Researcher: The target is a DUF5675 family protein from Hymenobacter, with this sequence: MTKAELELRRHAPAHGGILGELFLNGTFVCYTLERVGVAIPADVYQVLLNVSPKFRKLMPLLVGPRVPAKWGVRLHCGTKPADSDACVLVGLAQLPAQPKIYKSVEAFERLMGLLIGFEAITLTVR

The starting design is a 64-residue minibinder: MEEELRRMALANLRASFRHNQAARADFEREEGGAPGGRETLDFYDEVLRLFRAEIERKEREARQ

Predicted structure:
Amino acid sequence: MTKAELELRRHAPAHGGILGELFLNGTFVCYTLERVGVAIPADVYQVLLNVSPKFRKLMPLLVGPRVPAKWGVRLHCGTKPADSDACVLVGLAQLPAQPKIYKSVEAFERLMGLLIGFEAITLTVR
Amino acid sequence: MEEELRRMALANLRASFRHNQAARADFEREEGGAPGGRETLDFYDEVLRLFRAEIERKEREARQ
Repeated sequence: MTKAELELRRHAPAHGGILGELFLNGTFVCYTLERVGVAIPADVYQVLLNVSPKFRKLMPLLVGPRVPAKWGVRLHCGTKPADSDACVLVGLAQLPAQPKIYKSVEAFERLMGLLIGFEAITLTVR
Repeated sequence: MEEELRRMALANLRASFRHNQAARADFEREEGGAPGGRETLDFYDEVLRLFRAEIERKEREARQ
């Protein structure tokens, strides 16, 4: 049995955004970006690889006691805080001053490739 | 999608299937009659069919 333990390490909020780093089983995977005011609470989430009707593809869904599955909060593509409506955006590079992240599609594909074979996936958001 | 499902572990497929079933039921009740609702329900039905087929395939393999 194989578990994936994702950890989101957030930086201090600034300029409407929350930059962070995502780790899988202790190994750095990518940078993240969330929007101030709507970001999900620090908590432990179940992560389901299920289908988004909006994006018509398999994506990580975040489910927690304060974030129900029907809200559709996911790890997905985007580059700036306004692209997030509670979702955690992923990227391979960052520009802290904006804030912005880059290579979001590449980061998403890398993340999916790393997660797809695990039996259970959790995300701890700090 | 079919390629990705083949790579998923059975436990994750089962959990995702249950969530997609629940999501379809919620969508049908809340938005099924709106413009585009039928297309979205048809999409859910196809997704559920693909998940079910892969789950059954993996369950069969596990019995061998």

Where does it sit on the target?

Modeller: It lies across the target's L48 to L58 stretch, which is mostly strand, and reaches helical I116 and loop residue E119. The site mixes hydrophobic side chains with polar ones such as N50 and R56. All the structures here are predicted, and the binding outcomes are computed from their interfaces, not measured. The starting design is our first lead.

Researcher: Do the binder substitutions E4->W and T40->F leave binding intact?

Modeller: No, they are predicted to impair it. In the binder's first helix, E4 rests against target L58, and tryptophan extends that contact to M112, G113 and I116. In its third helix, T40 grazes target P53 and R56, while phenylalanine grazes only R56. The wider footprint at position 4 doesn't explain the decline, and neither substitution can be blamed alone.

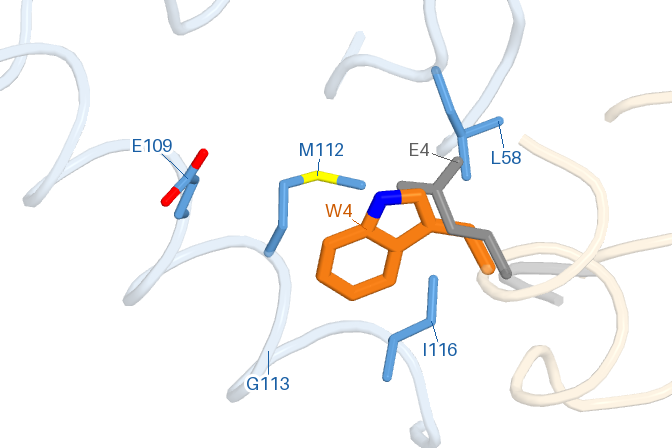
E4->W near target L58, M112, G113 and I116, with the old side chain gray, the new one orange and target residues blue. The close-ups each come from a single predicted structure, whose polar contacts are dashed; the text follows the consensus of the predictions, so the two can differ.

Researcher: Were the binder to carry E4->Q and S16->I, how would it fare?

Modeller: Likely worse than the current lead, by the prediction. S16, in the binder's second helix, hydrogen-bonds to the backbone of target L49 and touches N50. Isoleucine meets L49 but has no hydroxyl to make that bond, a plausible cost. However, binder position 4 also shifts from target L58 to I116, and binder M8 and Y44 lose target L58 and P53, respectively.

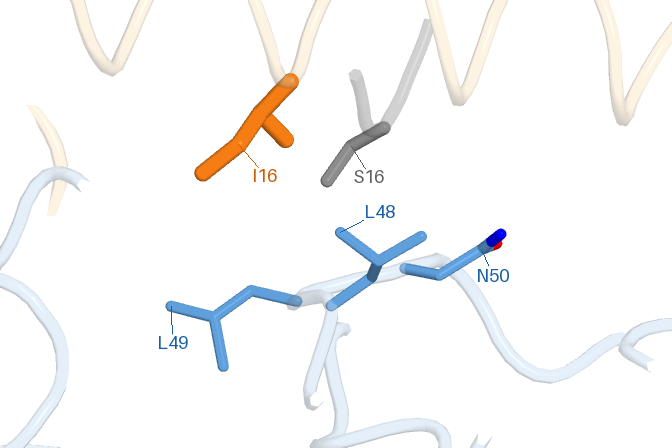
S16->I beside target L48, L49 and N50.

Researcher: Can you tell me whether A9->L with E39->F improves or worsens binding?

Modeller: It greatly worsens predicted binding. Binder A9 sits in a loop against target E119, while E39, in the third helix, just brushes target R56. Bulky hydrophobic groups may suit these charged neighbours poorly, but the mutant has no reliable placement in which to check that.

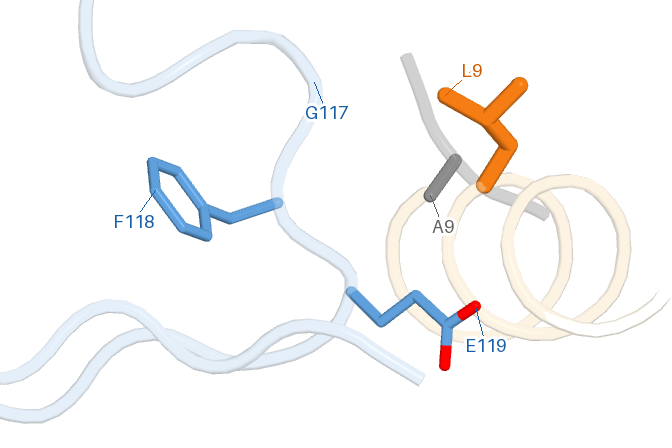
A9->L laid onto the earlier design's pose, near target G117, F118 and E119.

Researcher: Does M8->F with E30->D do anything to binding at all?

Modeller: Yes, it is expected to weaken it. The binder's loop residue M8 lies against target L58 and I116, and phenylalanine keeps both and adds L49. Shortening binder E30 removes a faint contact with target K70, while binder H19 gains a hydrogen bond to target N50 and contact with L61. These changes are mostly gains, so they leave the result unexplained.

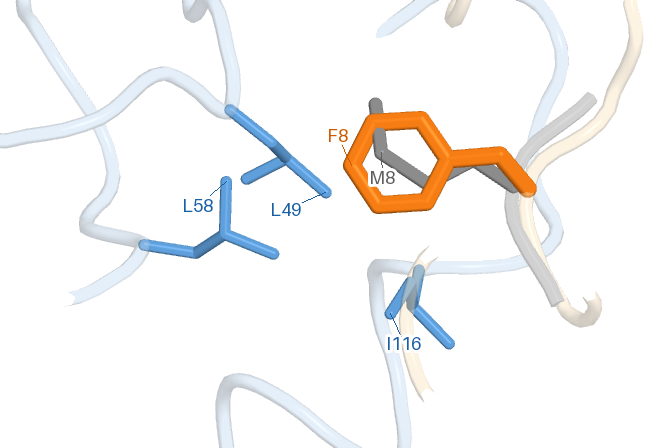
M8->F among target L49, L58 and I116.

Researcher: Characterise the binding outcome of E4->K with R7->K.

Modeller: Predicted binding is about unchanged. Binder position 4 still meets target L58, and position 7 still meets target I116. Binder H19 again picks up target N50 and L61. These first-helix residues probably touch their hydrophobic partners through their carbon chains, which lysine also supplies. The current lead stays.

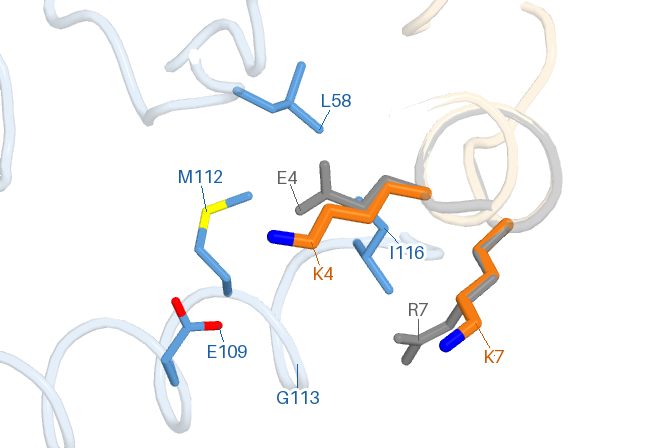
E4->K and R7->K near target L58, M112 and I116.

Researcher: Would a mutant with A22->R and V47->A outcompete the current lead?

Modeller: Yes, the prediction suggests it would, and it becomes the current lead. Binder position 22 has no lasting target contact before or after. In the third helix, alanine keeps valine's contact with target V51, and binder T40, Y44 and F51 gain contacts with target P53, V51 and L58, respectively. A smaller side chain may let that helix settle closer, though the two substitutions aren't separated.

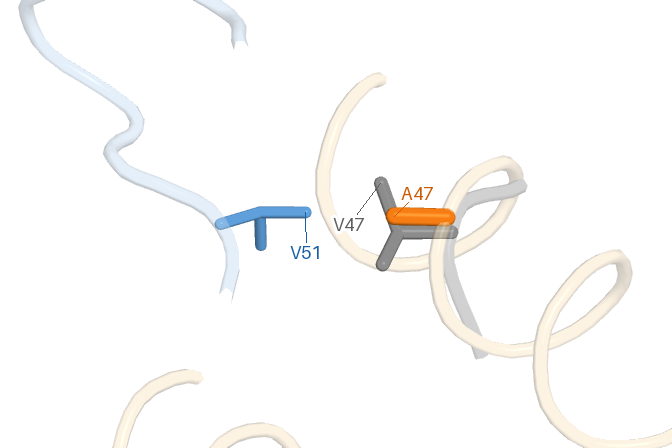
V47->A against target V51.

Researcher: Does D26->E with E30->Q leave binding intact?

Modeller: Yes, predicted binding is essentially untouched, and neither is kept. Binder position 26, in the second helix, stays clear of the target. In the current lead, binder E30 forms a salt bridge with target K70, which neutral glutamine gives up. That bridge therefore seems dispensable.

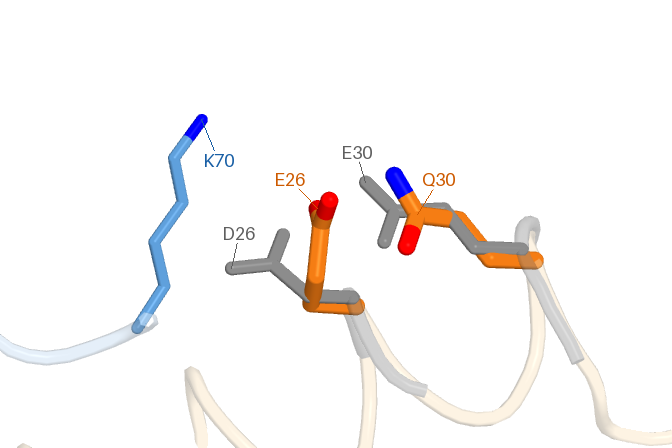
E30->Q and D26->E, shown with target K70.

Researcher: Were the binder to carry E4->D alone, how would it fare?

Modeller: It is predicted to be on par with the current lead, which stays. The shorter aspartate only skims target L58 and I116, where glutamate rests on L58. Close packing at this position apparently contributes little.

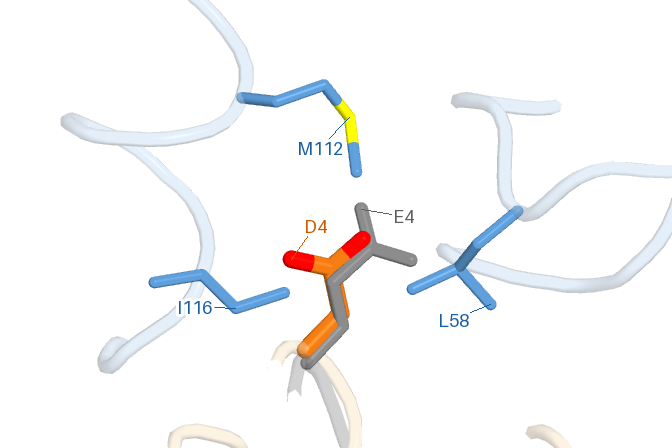
E4->D near target L58, M112 and I116.

Researcher: Does F43->H improve or worsen binding?

Modeller: It worsens modelled binding. F43, in the binder's third helix, covers target V51, P53 and R56. Histidine hydrogen-bonds to R56 and stays against it, but leaves the other two. Binder N20, Y44 and F51 also lose contacts with target N50, V51 and L58, respectively. A new polar bond seemingly cannot replace a large ring over the valine and proline.

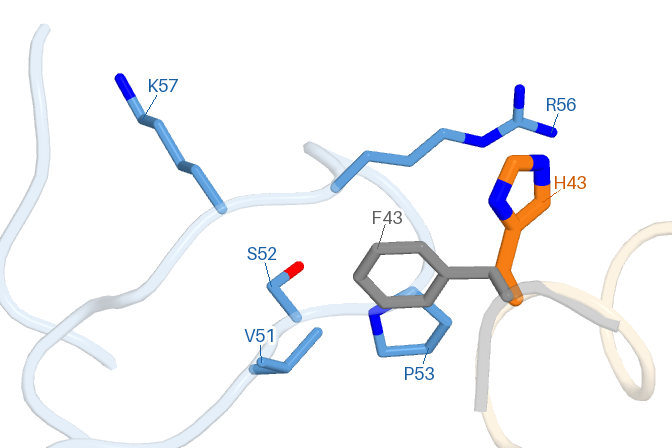
F43->H beside target V51, P53 and R56.

Researcher: Does E30->V with F43->D do anything to binding?

Modeller: Yes, it sharply weakens predicted binding. Valine drops the salt bridge to target K70. Aspartate forms one with target R56 and keeps P53, but loses V51. Binder N20 and Y44 lose the same contacts as with histidine, although binder M8 and F51 gain target L49 and V51. Since losing the K70 bridge is tolerated earlier, the missing ring is the likelier cause.

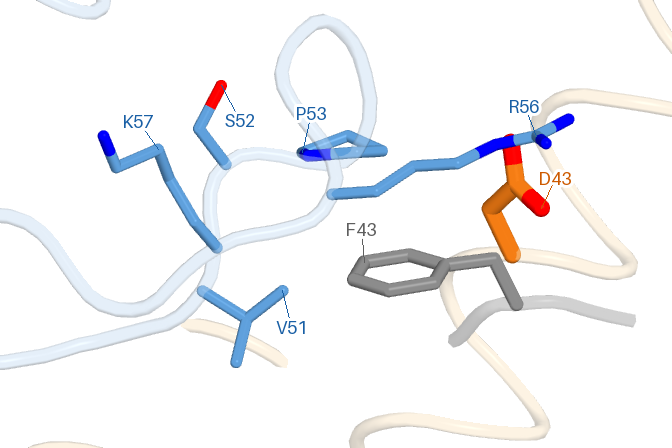
F43->D beside target V51, P53 and R56.

Researcher: Characterise the binding outcome of N12->S.

Modeller: Predicted binding improves, and S12 joins the current lead. In the binder's second helix, asparagine hydrogen-bonds to the backbone of target F118, whereas serine only grazes F118 and E119. Binder A11 gains contact with target E119, and binder N20 loses a bond to the target's V51 backbone. The smaller residue may fit more easily, but the contacts don't clearly explain the gain.

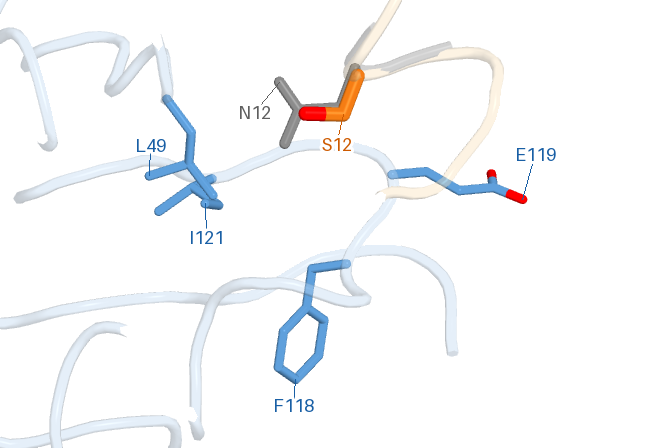
N12->S near target L49, F118 and E119.

Researcher: Would a mutant with E4->P and Y44->E outcompete the current lead?

Modeller: No, it is predicted to lose badly, with no dependable bound arrangement. In the current lead, E4 meets target L58, and third-helix Y44 covers target V51 and P53. Proline may disturb the first helix, and glutamate would put charge against a hydrophobic patch. Either or both could be responsible.

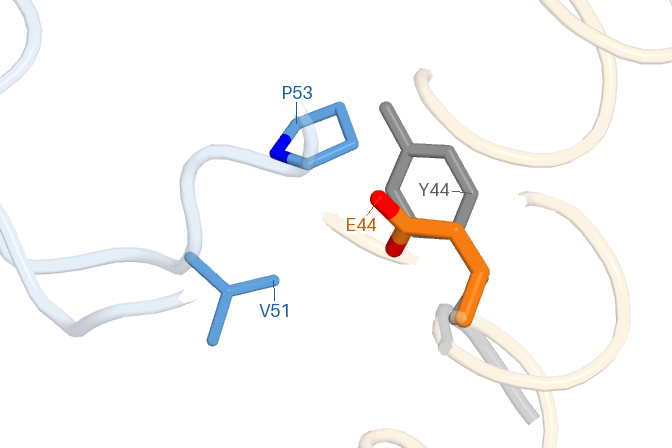
Y44->E laid onto the earlier design's pose, beside target V51 and P53.

Researcher: Does H19->A with N20->I leave binding intact?

Modeller: No, predicted binding is severely impaired, and the mutant cannot be placed with confidence. Both original second-helix residues hydrogen-bond to target N50, and H19 also lies against target L48, L61 and A69. Neither replacement side chain can hydrogen-bond, and alanine lacks histidine's reach, so the pair probably dismantles an anchor.

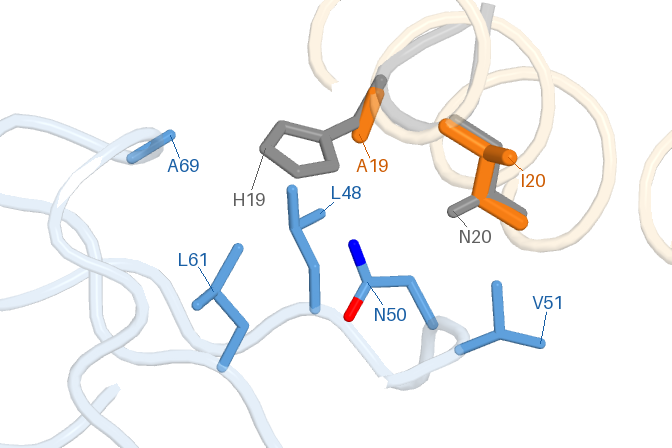
H19->A and N20->I laid onto the earlier design's pose, near target L48, N50, L61 and A69.

Researcher: Were the binder to carry A15->S and F43->Y, how would it fare?

Modeller: It is expected to roughly match the current lead, so neither is kept. Binder position 15 brushes target L48 either way. Tyrosine retains target V51, P53 and R56, gives up S52 and hydrogen-bonds to the K57 backbone. Set beside histidine and aspartate, this suggests that the six-membered aromatic ring is what matters.

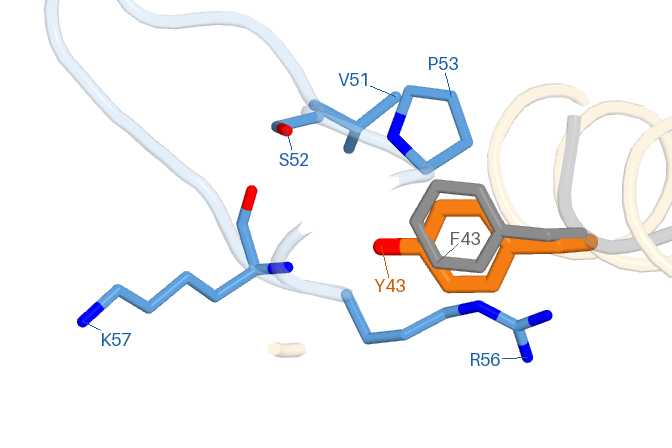
F43->Y beside target V51, P53, R56 and K57.

Researcher: Can you tell me whether M8->S with A11->D improves or worsens binding?

Modeller: It worsens computed binding greatly, leaving no trustworthy pose. Serine is small and polar, probably a poor substitute for methionine against target L58 and I116. Binder A11 touches target E119, so aspartate there could add charge repulsion. The two effects can't be separated.

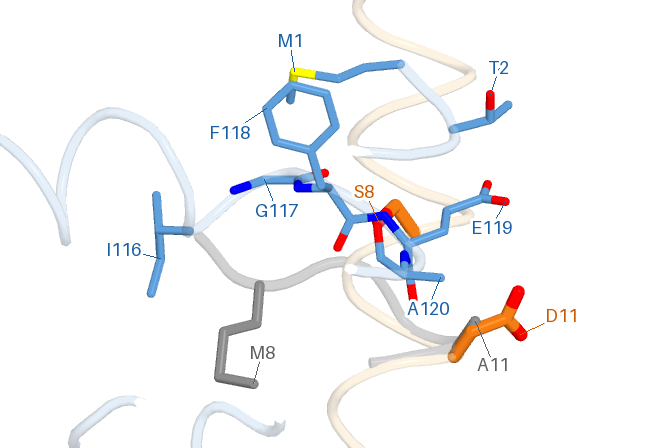
M8->S and A11->D laid onto the earlier design's pose, near target I116, F118 and E119.

Researcher: Does M8->Y with T40->V do anything to binding at all?

Modeller: Yes, predicted binding is far weaker, and the binder's position becomes uncertain. In the current lead, M8 meets target L58 and I116, and T40 meets target P53. Mutants with phenylalanine, serine or tyrosine at position 8 all fare worse, hinting that flexible, hydrophobic methionine fits best. Each carries a second substitution, however.

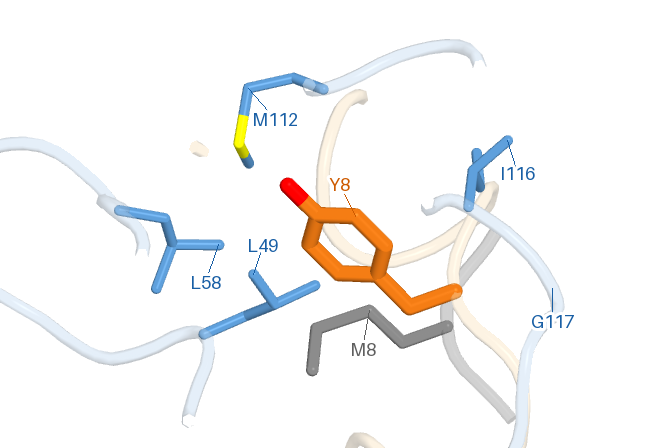
M8->Y near target L49, L58 and I116.

Researcher: Characterise the binding outcome of S12->Q with N20->M.

Modeller: Modelled binding is about the same, and the current lead stays. Glutamine trades serine's glancing contacts for a hydrogen bond to the backbone of target V47 and packing against L49. Methionine gives up the bond to target N50 but lies against N50 and V51. Binder F43 and Y44 lose target S52 and V51, respectively. The gains and losses may cancel.

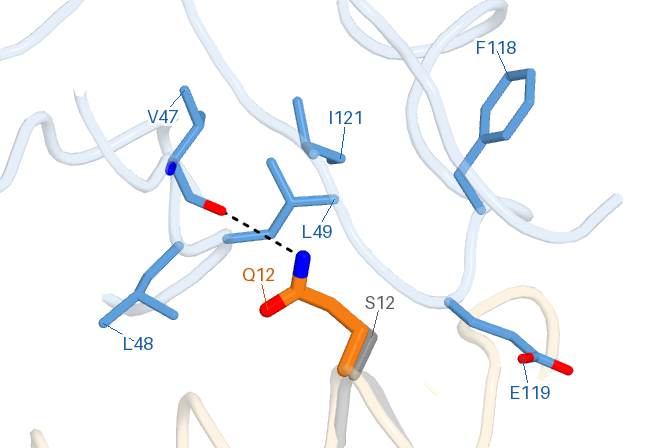
S12->Q near target V47, L49, F118 and E119.

Researcher: Would the D42->E mutant outcompete the current lead?

Modeller: Plausibly not; they are predicted to be evenly matched, and D42 stays. Neither side chain at this third-helix position holds a contact with the target, and the charge is the same, which probably accounts for the tie.

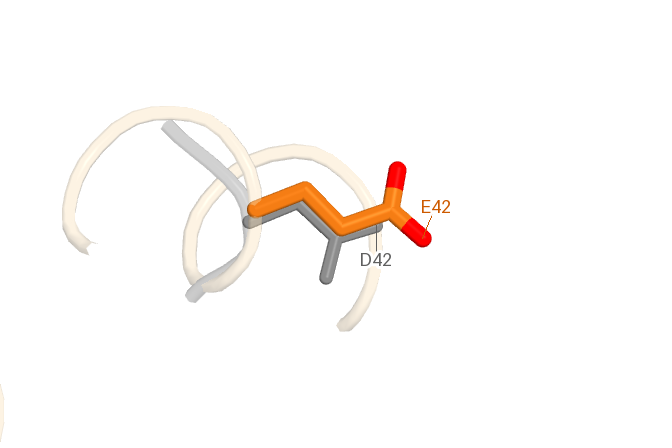
D42->E, with no target residue close enough to be drawn.

Researcher: Does A15->R with N20->D leave binding intact?

Modeller: Yes, and it is predicted to improve it, so both are kept. Where alanine only brushes target L48, arginine lies along it and hydrogen-bonds to the E119 backbone. Aspartate keeps the bond to target N50, packs against it and adds a bond to the V51 backbone. Binder A11 loses target E119. Both substitutions plausibly fasten the second helix, and neither can take sole credit.

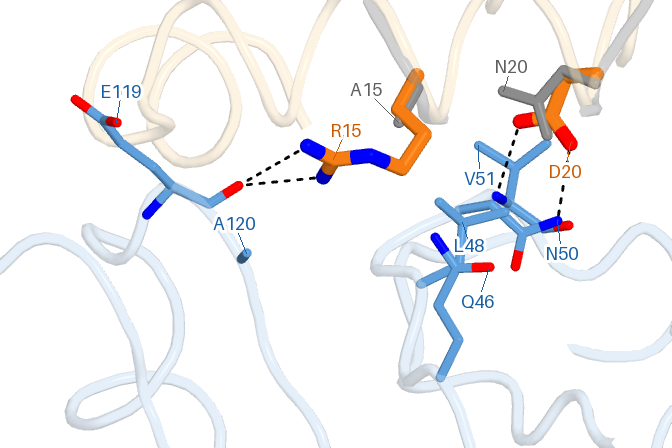
N20->D and A15->R with target L48, N50, V51 and E119.

Researcher: Which design is best overall?

Modeller: The one carrying N12->S, A15->R, N20->D, A22->R and V47->A. Its interface is confidently modelled, and its predicted binding is far better than the starting design's. Its sequence is: MEEELRRMALASLRRSFRHDQRARADFEREEGGAPGGRETLDFYDEALRLFRAEIERKEREARQ

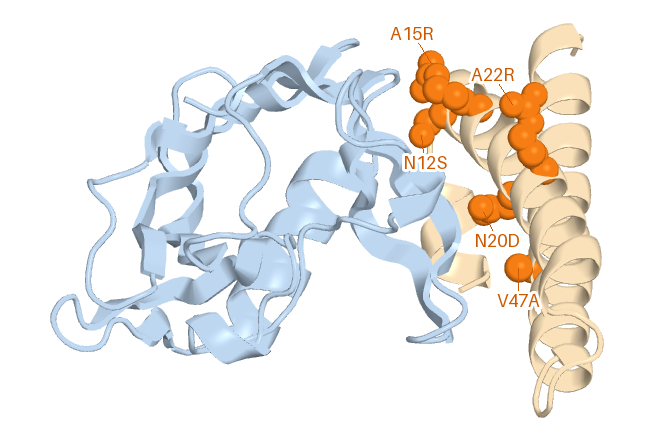
The whole final complex, with the target pale blue, the binder pale orange and side chains that differ from the start as orange spheres.

Researcher: What does this target want from a binder?

Modeller: The predictions favor a second helix that hydrogen-bonds along the target's strand, with binder S16 reaching the L49 backbone and binder H19 and D20 engaging N50. They also favor serine over asparagine at binder position 12 and, together with D20, an arginine at 15 that spans target L48 and the E119 backbone.

Beside those bonds, they favor hydrophobic cover. That means phenylalanine or tyrosine at binder 43 and tyrosine at 44 over target V51 and P53, probably a small residue at binder 47, and methionine at binder 8 against target L58 and I116. Binder positions 4, 7, 26, 30 and 42 tolerate at least conservative changes.

They disfavor trading the ring at 43 for a polar bond to target R56, or stripping the polar groups from binder 19 and 20 together. Paired substitutions also caution against bulk at binder 9 and acids at 11 or 44. Extra contacts alone do not reliably improve predicted binding.